Target, a bacterial pyridoxamine 5'-phosphate oxidase N-terminal domain-containing protein: MSVAELDRHRYLCLATVRRNGSEVRTPVWFASADGKLYVFSAGNSGKVKRLRHSSRARVAPCDARGGVRGDWREVTARVVTDRRLIERAHDALRAKYGWQLRILDLFARLAGRIERRAWIEIE

Starting binder, a 116-residue nanobody: EVQLVESGGGLVQPGRSLTLSCAASGFTFSSYVMGWYRQAPGKQRELVAAISGTEKLYADSVKGRFTISRDNAKNSIYLQMNSLRPEDTALYYCAAFSLDSPEQYWGQGTQVTVSS

The site has two parts. A largely hydrophobic helical stretch of the target, including Ile103, Leu104, Phe107 and Leu110, faces the nanobody's framework and its three binding loops (CDRs). Target strands and loops bearing Tyr11, Trp29, Ala64 and Arg65 meet CDR3.

Numbering runs sequentially along each chain and follows no antibody scheme. All structures and outcomes are computed, with each effect judged by comparing modelled interfaces. Each candidate modifies the incumbent, the best design so far.

## Candidate 1

What do p.Ser101Asp and p.Pro102Leu do in CDR3?

Prediction: The calculation disfavors the pair. Binder Pro102 originally nestles among target Tyr11, Pro27, Val28, Trp29 and Ala64. Leucine may sacrifice a loop shape that proline holds, but the mutant cannot be placed reliably, so its contacts are unknown.

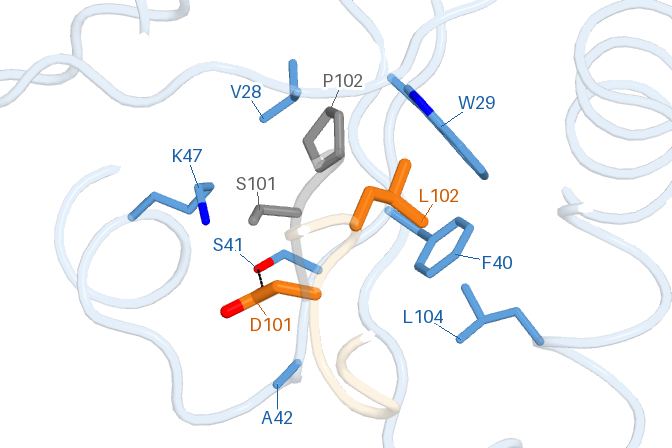
Mutations p.Pro102Leu and p.Ser101Asp near target Trp29 and Phe40, with old side chains gray, new ones orange and target residues blue. Each close-up shows one of several predicted models, with close polar atoms joined by dashes; the text goes by what most predictions agree on, which may be fewer bonds.

## Candidate 2

How do p.Glu55Phe, p.Asp100Tyr, p.Pro102Ile and p.Glu103Trp fare?

Prediction: Expected affinity decreases sharply. The binder swaps three acids for aromatics, including Glu55 beside target Phe107 and Leu110, and loses the proline. No dependable binding geometry emerges to show which matters.

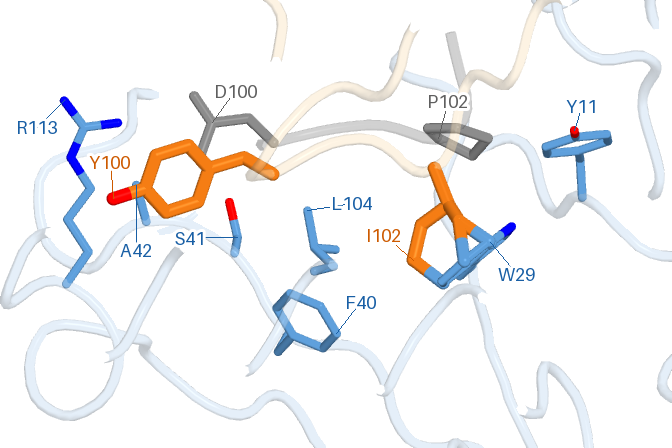
Mutations p.Pro102Ile and p.Asp100Tyr near target Trp29 and Ala42.

## Candidate 3

What about p.Leu57Phe, p.Phe97Tyr, p.Asp100Ser and p.Tyr105Asp?

Prediction: This is expected to be a much weaker binder. In the incumbent, Leu57 lies against target Leu106 and Phe107, and binder Tyr105 against target Arg65. Aspartate could in principle pair with that arginine, but the new arrangement is too uncertain to read.

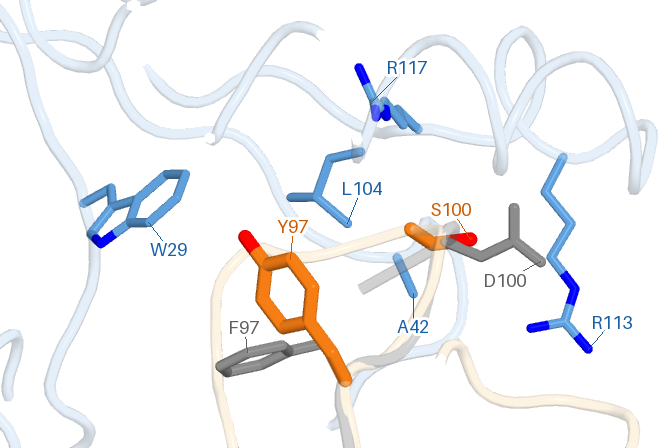
Mutations p.Asp100Ser and p.Phe97Tyr near target Ala42 and Leu104, with the old binder overlaid on the new pose.

## Candidate 4

What follows from p.Val33Ile, p.Phe97Tyr, p.Ser101Asp and p.Tyr105Asp?

Prediction: Modelled binding is reduced. Binder residue 33 grows beside target Phe107, while CDR3 gains two negative charges and loses the ring that met target Arg65. Without a trustworthy placement, the cause stays open.

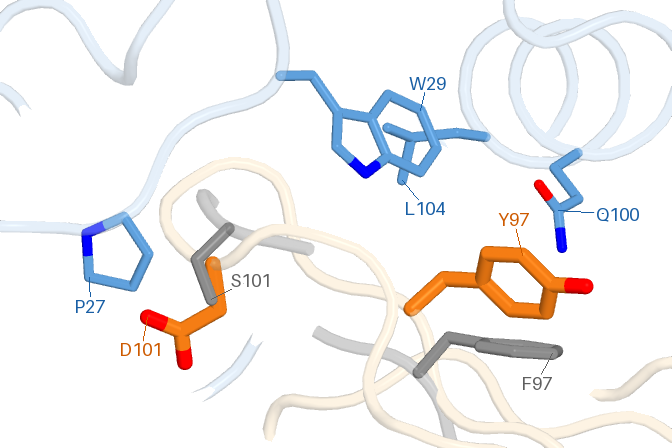
Mutations p.Ser101Asp and p.Phe97Tyr near target Trp29 and Gln100.

## Candidate 5

How does the set p.Val33Trp, p.Glu55Val, p.Leu99Val and p.Pro102Ile compare?

Prediction: It is predicted to destabilize the complex. Binder Val33, Glu55 and Leu99 all contact target Phe107 beforehand. Tryptophan might crowd that ring, although the mutant's position is unresolved.

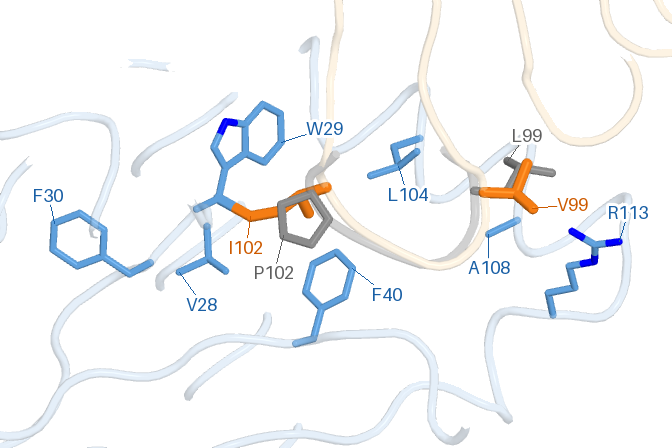
Mutations p.Pro102Ile and p.Leu99Val near target Trp29 and Leu104, with the old binder superimposed on the new pose.

## Candidate 6

What happens with p.Ala50Val, p.Ile51Leu, p.Ser52Arg and p.Leu99Phe?

Prediction: Computed affinity decreases, leaving the starting design as incumbent. Small binder residues Ala50 and Ser52 rest against target Phe107. Their bulkier replacements may fit poorly, but the model is too uncertain to confirm it.

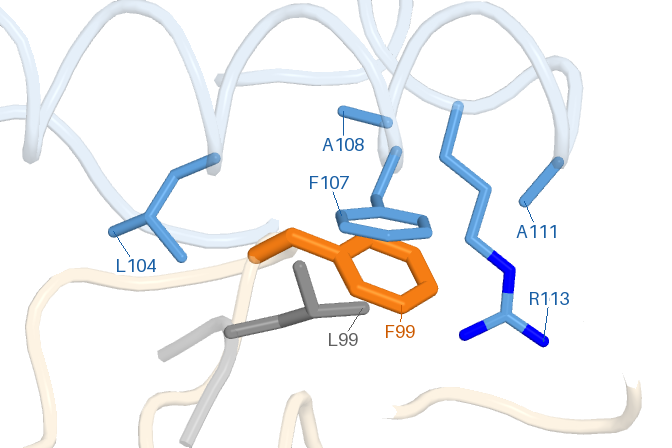
Mutation p.Leu99Phe near target Leu104, Phe107 and Arg113.

## Candidate 7

What is the effect of p.Ser52Tyr with p.Leu99Ile?

Prediction: The calculation strongly favors the pair, and both carry forward. In CDR2, Tyr52 keeps serine's contact with target Phe107 and also reaches Ala111. Binder Ile99 retains target Leu104 and Phe107 but leaves Arg113, while binder Val33 gains target Leu104. Broader coverage of the hydrophobic helix is a plausible reason, though neither mutation is tested alone.

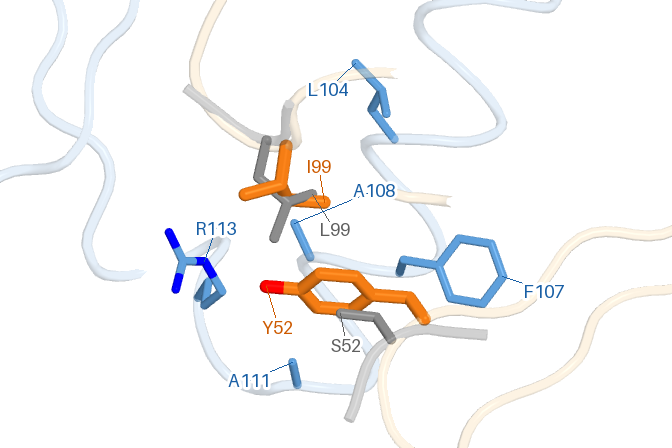
Mutations p.Leu99Ile and p.Ser52Tyr near target Phe107 and Ala111.

## Candidate 8

Where do p.Val33Ile, p.Glu55Tyr, p.Lys56Thr and p.Ser98His lead?

Prediction: Modelled binding is improved, and all four join the incumbent. Like the glutamate, binder Tyr55 contacts target Phe107 and Leu110, but it adds Ala111 and a hydrogen bond to the Leu110 backbone. A ring may suit this nonpolar patch, though the credit cannot be separated.

Binder Ile33 keeps valine's partners, and Thr56 and His98 remain peripheral. Binder Phe97 loses target Gln100, and binder Ile99 loses target Leu104.

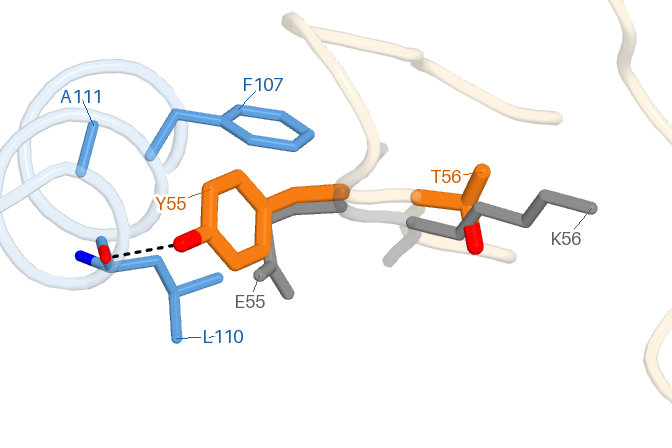
Mutations p.Glu55Tyr and p.Lys56Thr near target Phe107, Leu110 and Ala111.

## Candidate 9

How do p.Tyr52Leu, p.Tyr55Phe, p.Phe97Val and p.Pro102Ile perform?

Prediction: Expected affinity decreases steeply. Binder residues 52 and 55 both lose target Ala111, and the hydrogen bond to target Leu110 disappears. Binder Val97 does not reach target Trp99 as phenylalanine did. The nanobody shifts, and CDR3 loses hydrogen bonds to target Trp29 and Arg65, suggesting damage to both parts of the interface.

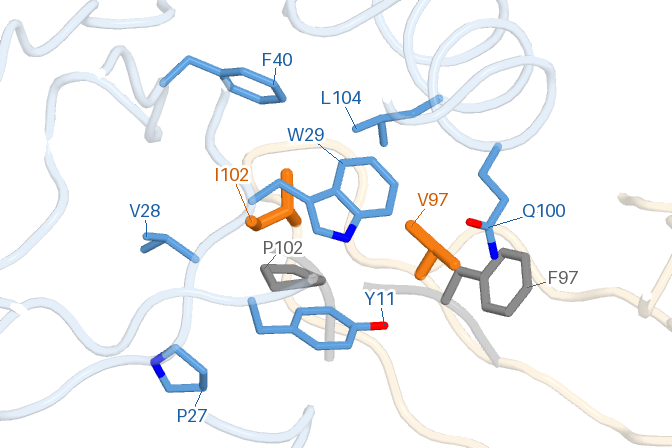
Mutations p.Pro102Ile and p.Phe97Val near target Trp29, Phe40 and Leu104.

## Candidate 10

What comes of p.Tyr52Phe and p.Ser101Leu?

Prediction: Computed binding is essentially unchanged, so the incumbent stays. Binder Phe52 holds target Phe107 and Ala111 while losing the incumbent's contact with Arg113, which suggests the ring matters more than the hydroxyl. Binder residue 101 still bonds to target Trp29 through its backbone, something leucine can also supply.

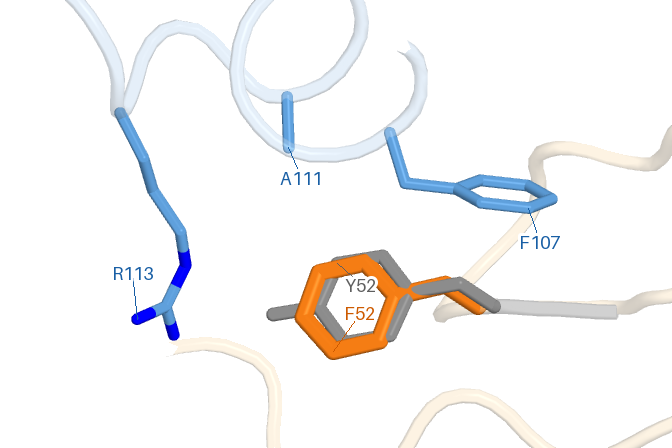
Mutation p.Tyr52Phe near target Phe107, Ala111 and Arg113.

## Candidate 11

What if p.Tyr55Ala, p.Ile99Leu, p.Asp100Tyr and p.Ser101Gly are combined?

Prediction: A far weaker binder is expected. Replacing binder Asp100 removes a salt bridge to target Arg113, although the tyrosine spreads over target Phe40, Ser41 and Ala42. Binder Ala55 gives up target Ala111 and the Leu110 hydrogen bond, and binder Leu99 only grazes the target. The new surface apparently cannot repay these losses.

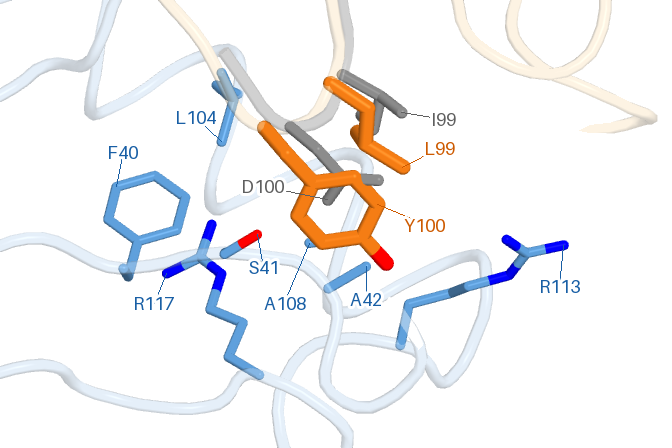
Mutations p.Asp100Tyr and p.Ile99Leu near target Phe40, Ala42 and Arg113.

## Candidate 12

How does the complex respond to p.Thr56Tyr, p.Phe97Ile, p.Gln104Ile and p.Tyr105Glu?

Prediction: They are predicted to destabilize it greatly. Binder Gln104 hydrogen-bonds to target Tyr11 and, through its backbone, Arg65; nonpolar isoleucine keeps neither bond. Binder Glu105 loses target Arg65 despite their opposite charges, and binder residue 97 moves from target Trp99 to Leu104. CDR3 seems to lose several anchors together.

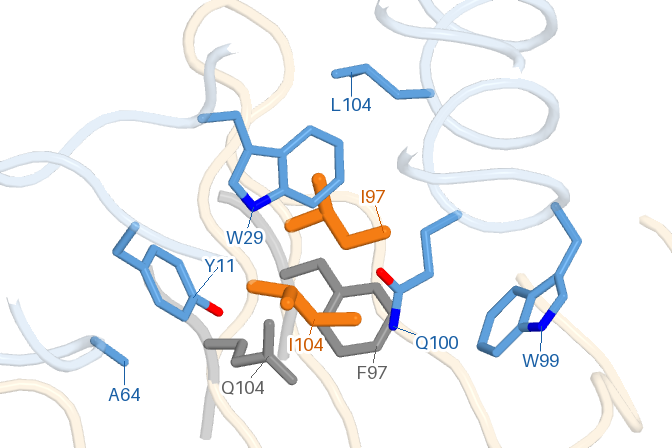
Mutations p.Gln104Ile and p.Phe97Ile near target Tyr11, Trp99 and Leu104.

## Candidate 13

What do p.Tyr55Phe and p.Ile99Arg bring?

Prediction: Modelled affinity stays about level, and neither is kept. Binder Phe55 preserves tyrosine's nonpolar contacts without the hydrogen bond, so that bond looks dispensable. Binder Arg99 puts a positive charge beside target Arg113. New contacts, from binder Tyr37 to target Ile103 and binder Trp106 to target Trp99, may offset the repulsion.

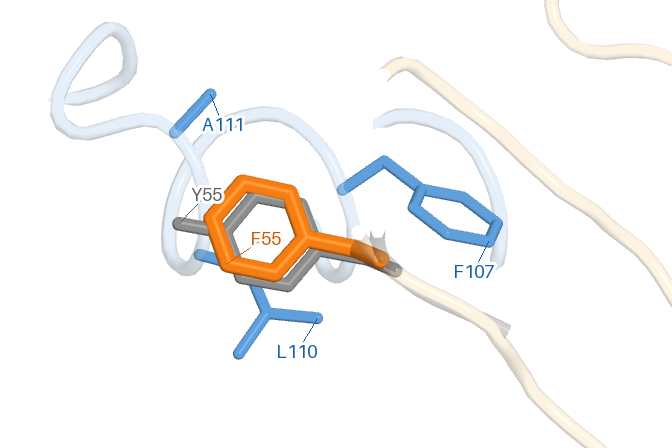
Mutation p.Tyr55Phe near target Phe107, Leu110 and Ala111.

## Candidate 14

How about p.Thr56Phe, p.Leu57Val, p.Ser101Met and p.Pro102Ile?

Prediction: This set is heavily disfavored by the calculation. Binder Val57 keeps leucine's partners, but binder Ile102 loses target Tyr11, and CDR3's backbone hydrogen bonds to target Trp29 and Arg65 vanish. Proline may be holding its neighbors in position for those bonds.

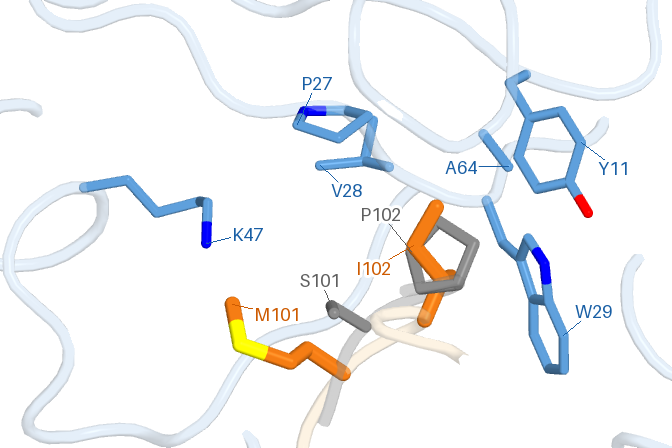
Mutations p.Pro102Ile and p.Ser101Met near target Tyr11 and Trp29.

## Candidate 15

What results from p.Leu57Ile and p.Phe97Trp?

Prediction: Computed binding is reduced. Binder Ile57 still meets target Leu106 and Phe107, and binder Trp97 extends from target Trp99 to Gln100 and Ile103. Binder Gln104 slips off target Ala64, but the contacts offer no clear explanation.

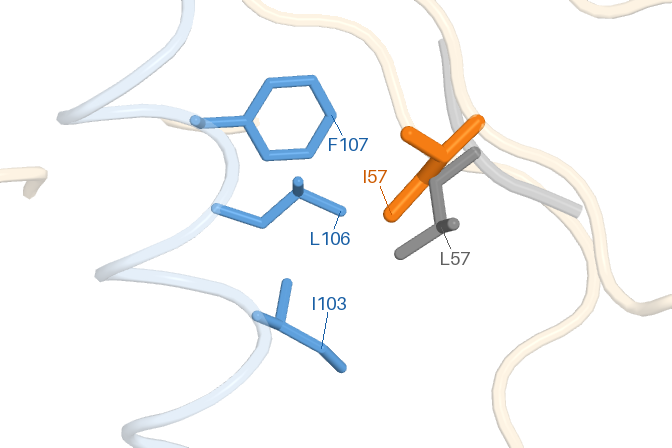
Mutation p.Leu57Ile near target Ile103, Leu106 and Phe107.

## Candidate 16

How do p.Ile51Asn and p.Tyr105Ile play out?

Prediction: The mutant is expected to be a weaker binder. Its residue 51 only brushes target Phe107 either way, while its Ile105 loses target Arg65. A flat ring may lie along arginine better than a branched chain does. The hydrogen bond from binder Ser101 to target Trp29 also goes.

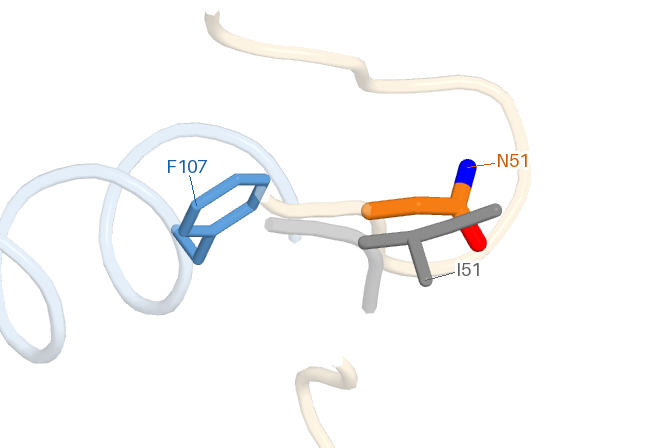
Mutation p.Ile51Asn near target Phe107.

## Candidate 17

What does pairing p.Tyr52Leu with p.Leu57Tyr do?

Prediction: Expected affinity decreases. Binder Leu52 keeps target Phe107 but loses Ala111 and Arg113, whereas binder Tyr57 has the same partners as before. Shorter reach at position 52 is a reasonable suspect, though either mutation could contribute.

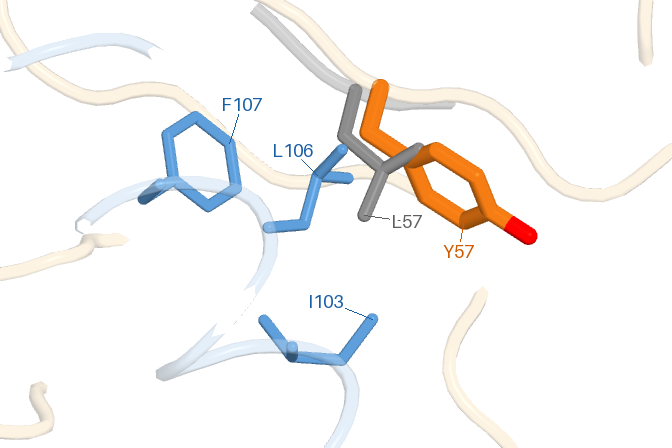
Mutation p.Leu57Tyr near target Ile103, Leu106 and Phe107.

## The final design

Candidate 8 is the overall best, with predicted binding greatly improved over the start. It carries p.Val33Ile, p.Ser52Tyr, p.Glu55Tyr, p.Lys56Thr, p.Ser98His and p.Leu99Ile, and its interface is modelled with confidence.

Final sequence: EVQLVESGGGLVQPGRSLTLSCAASGFTFSSYIMGWYRQAPGKQRELVAAIYGTYTLYADSVKGRFTISRDNAKNSIYLQMNSLRPEDTALYYCAAFHIDSPEQYWGQGTQVTVSS

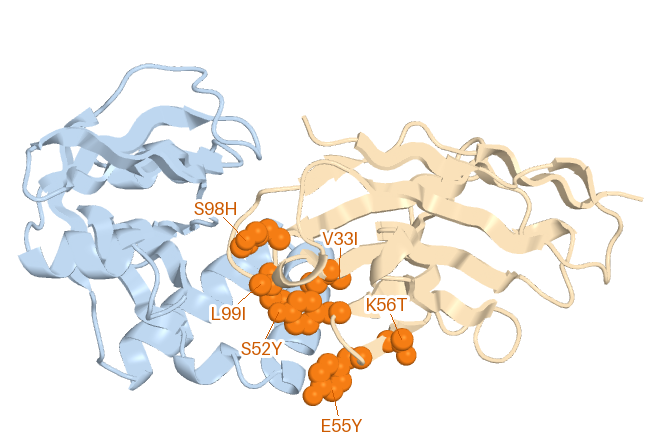
The final complex, with the target pale blue, the binder pale orange and mutated side chains as orange spheres.

## What this target wants

Around target Phe107, the predictions favor a hydrophobic cradle: binder Ile33, Ala50, Leu57 and Ile99, with aromatic rings at 52 and 55 reaching target Ala111. Either ring appears able to do without its hydroxyl.

In CDR3, they favor binder Phe97 against target Trp99, binder Asp100 paired with target Arg113, and binder Pro102 beside target Trp29. The backbone of binder residues 101, 103 and 104 supplies hydrogen bonds, while binder Gln104 engages target Tyr11 and binder Tyr105 covers target Arg65.

The calculations discourage leucine at binder position 52 and replacing binder Leu57, Phe97, Asp100, Pro102 or Tyr105. Every candidate making such a change fares worse, although always alongside other mutations. The favored design covers the helix with nonpolar side chains while preserving the shape and polar contacts of CDR3.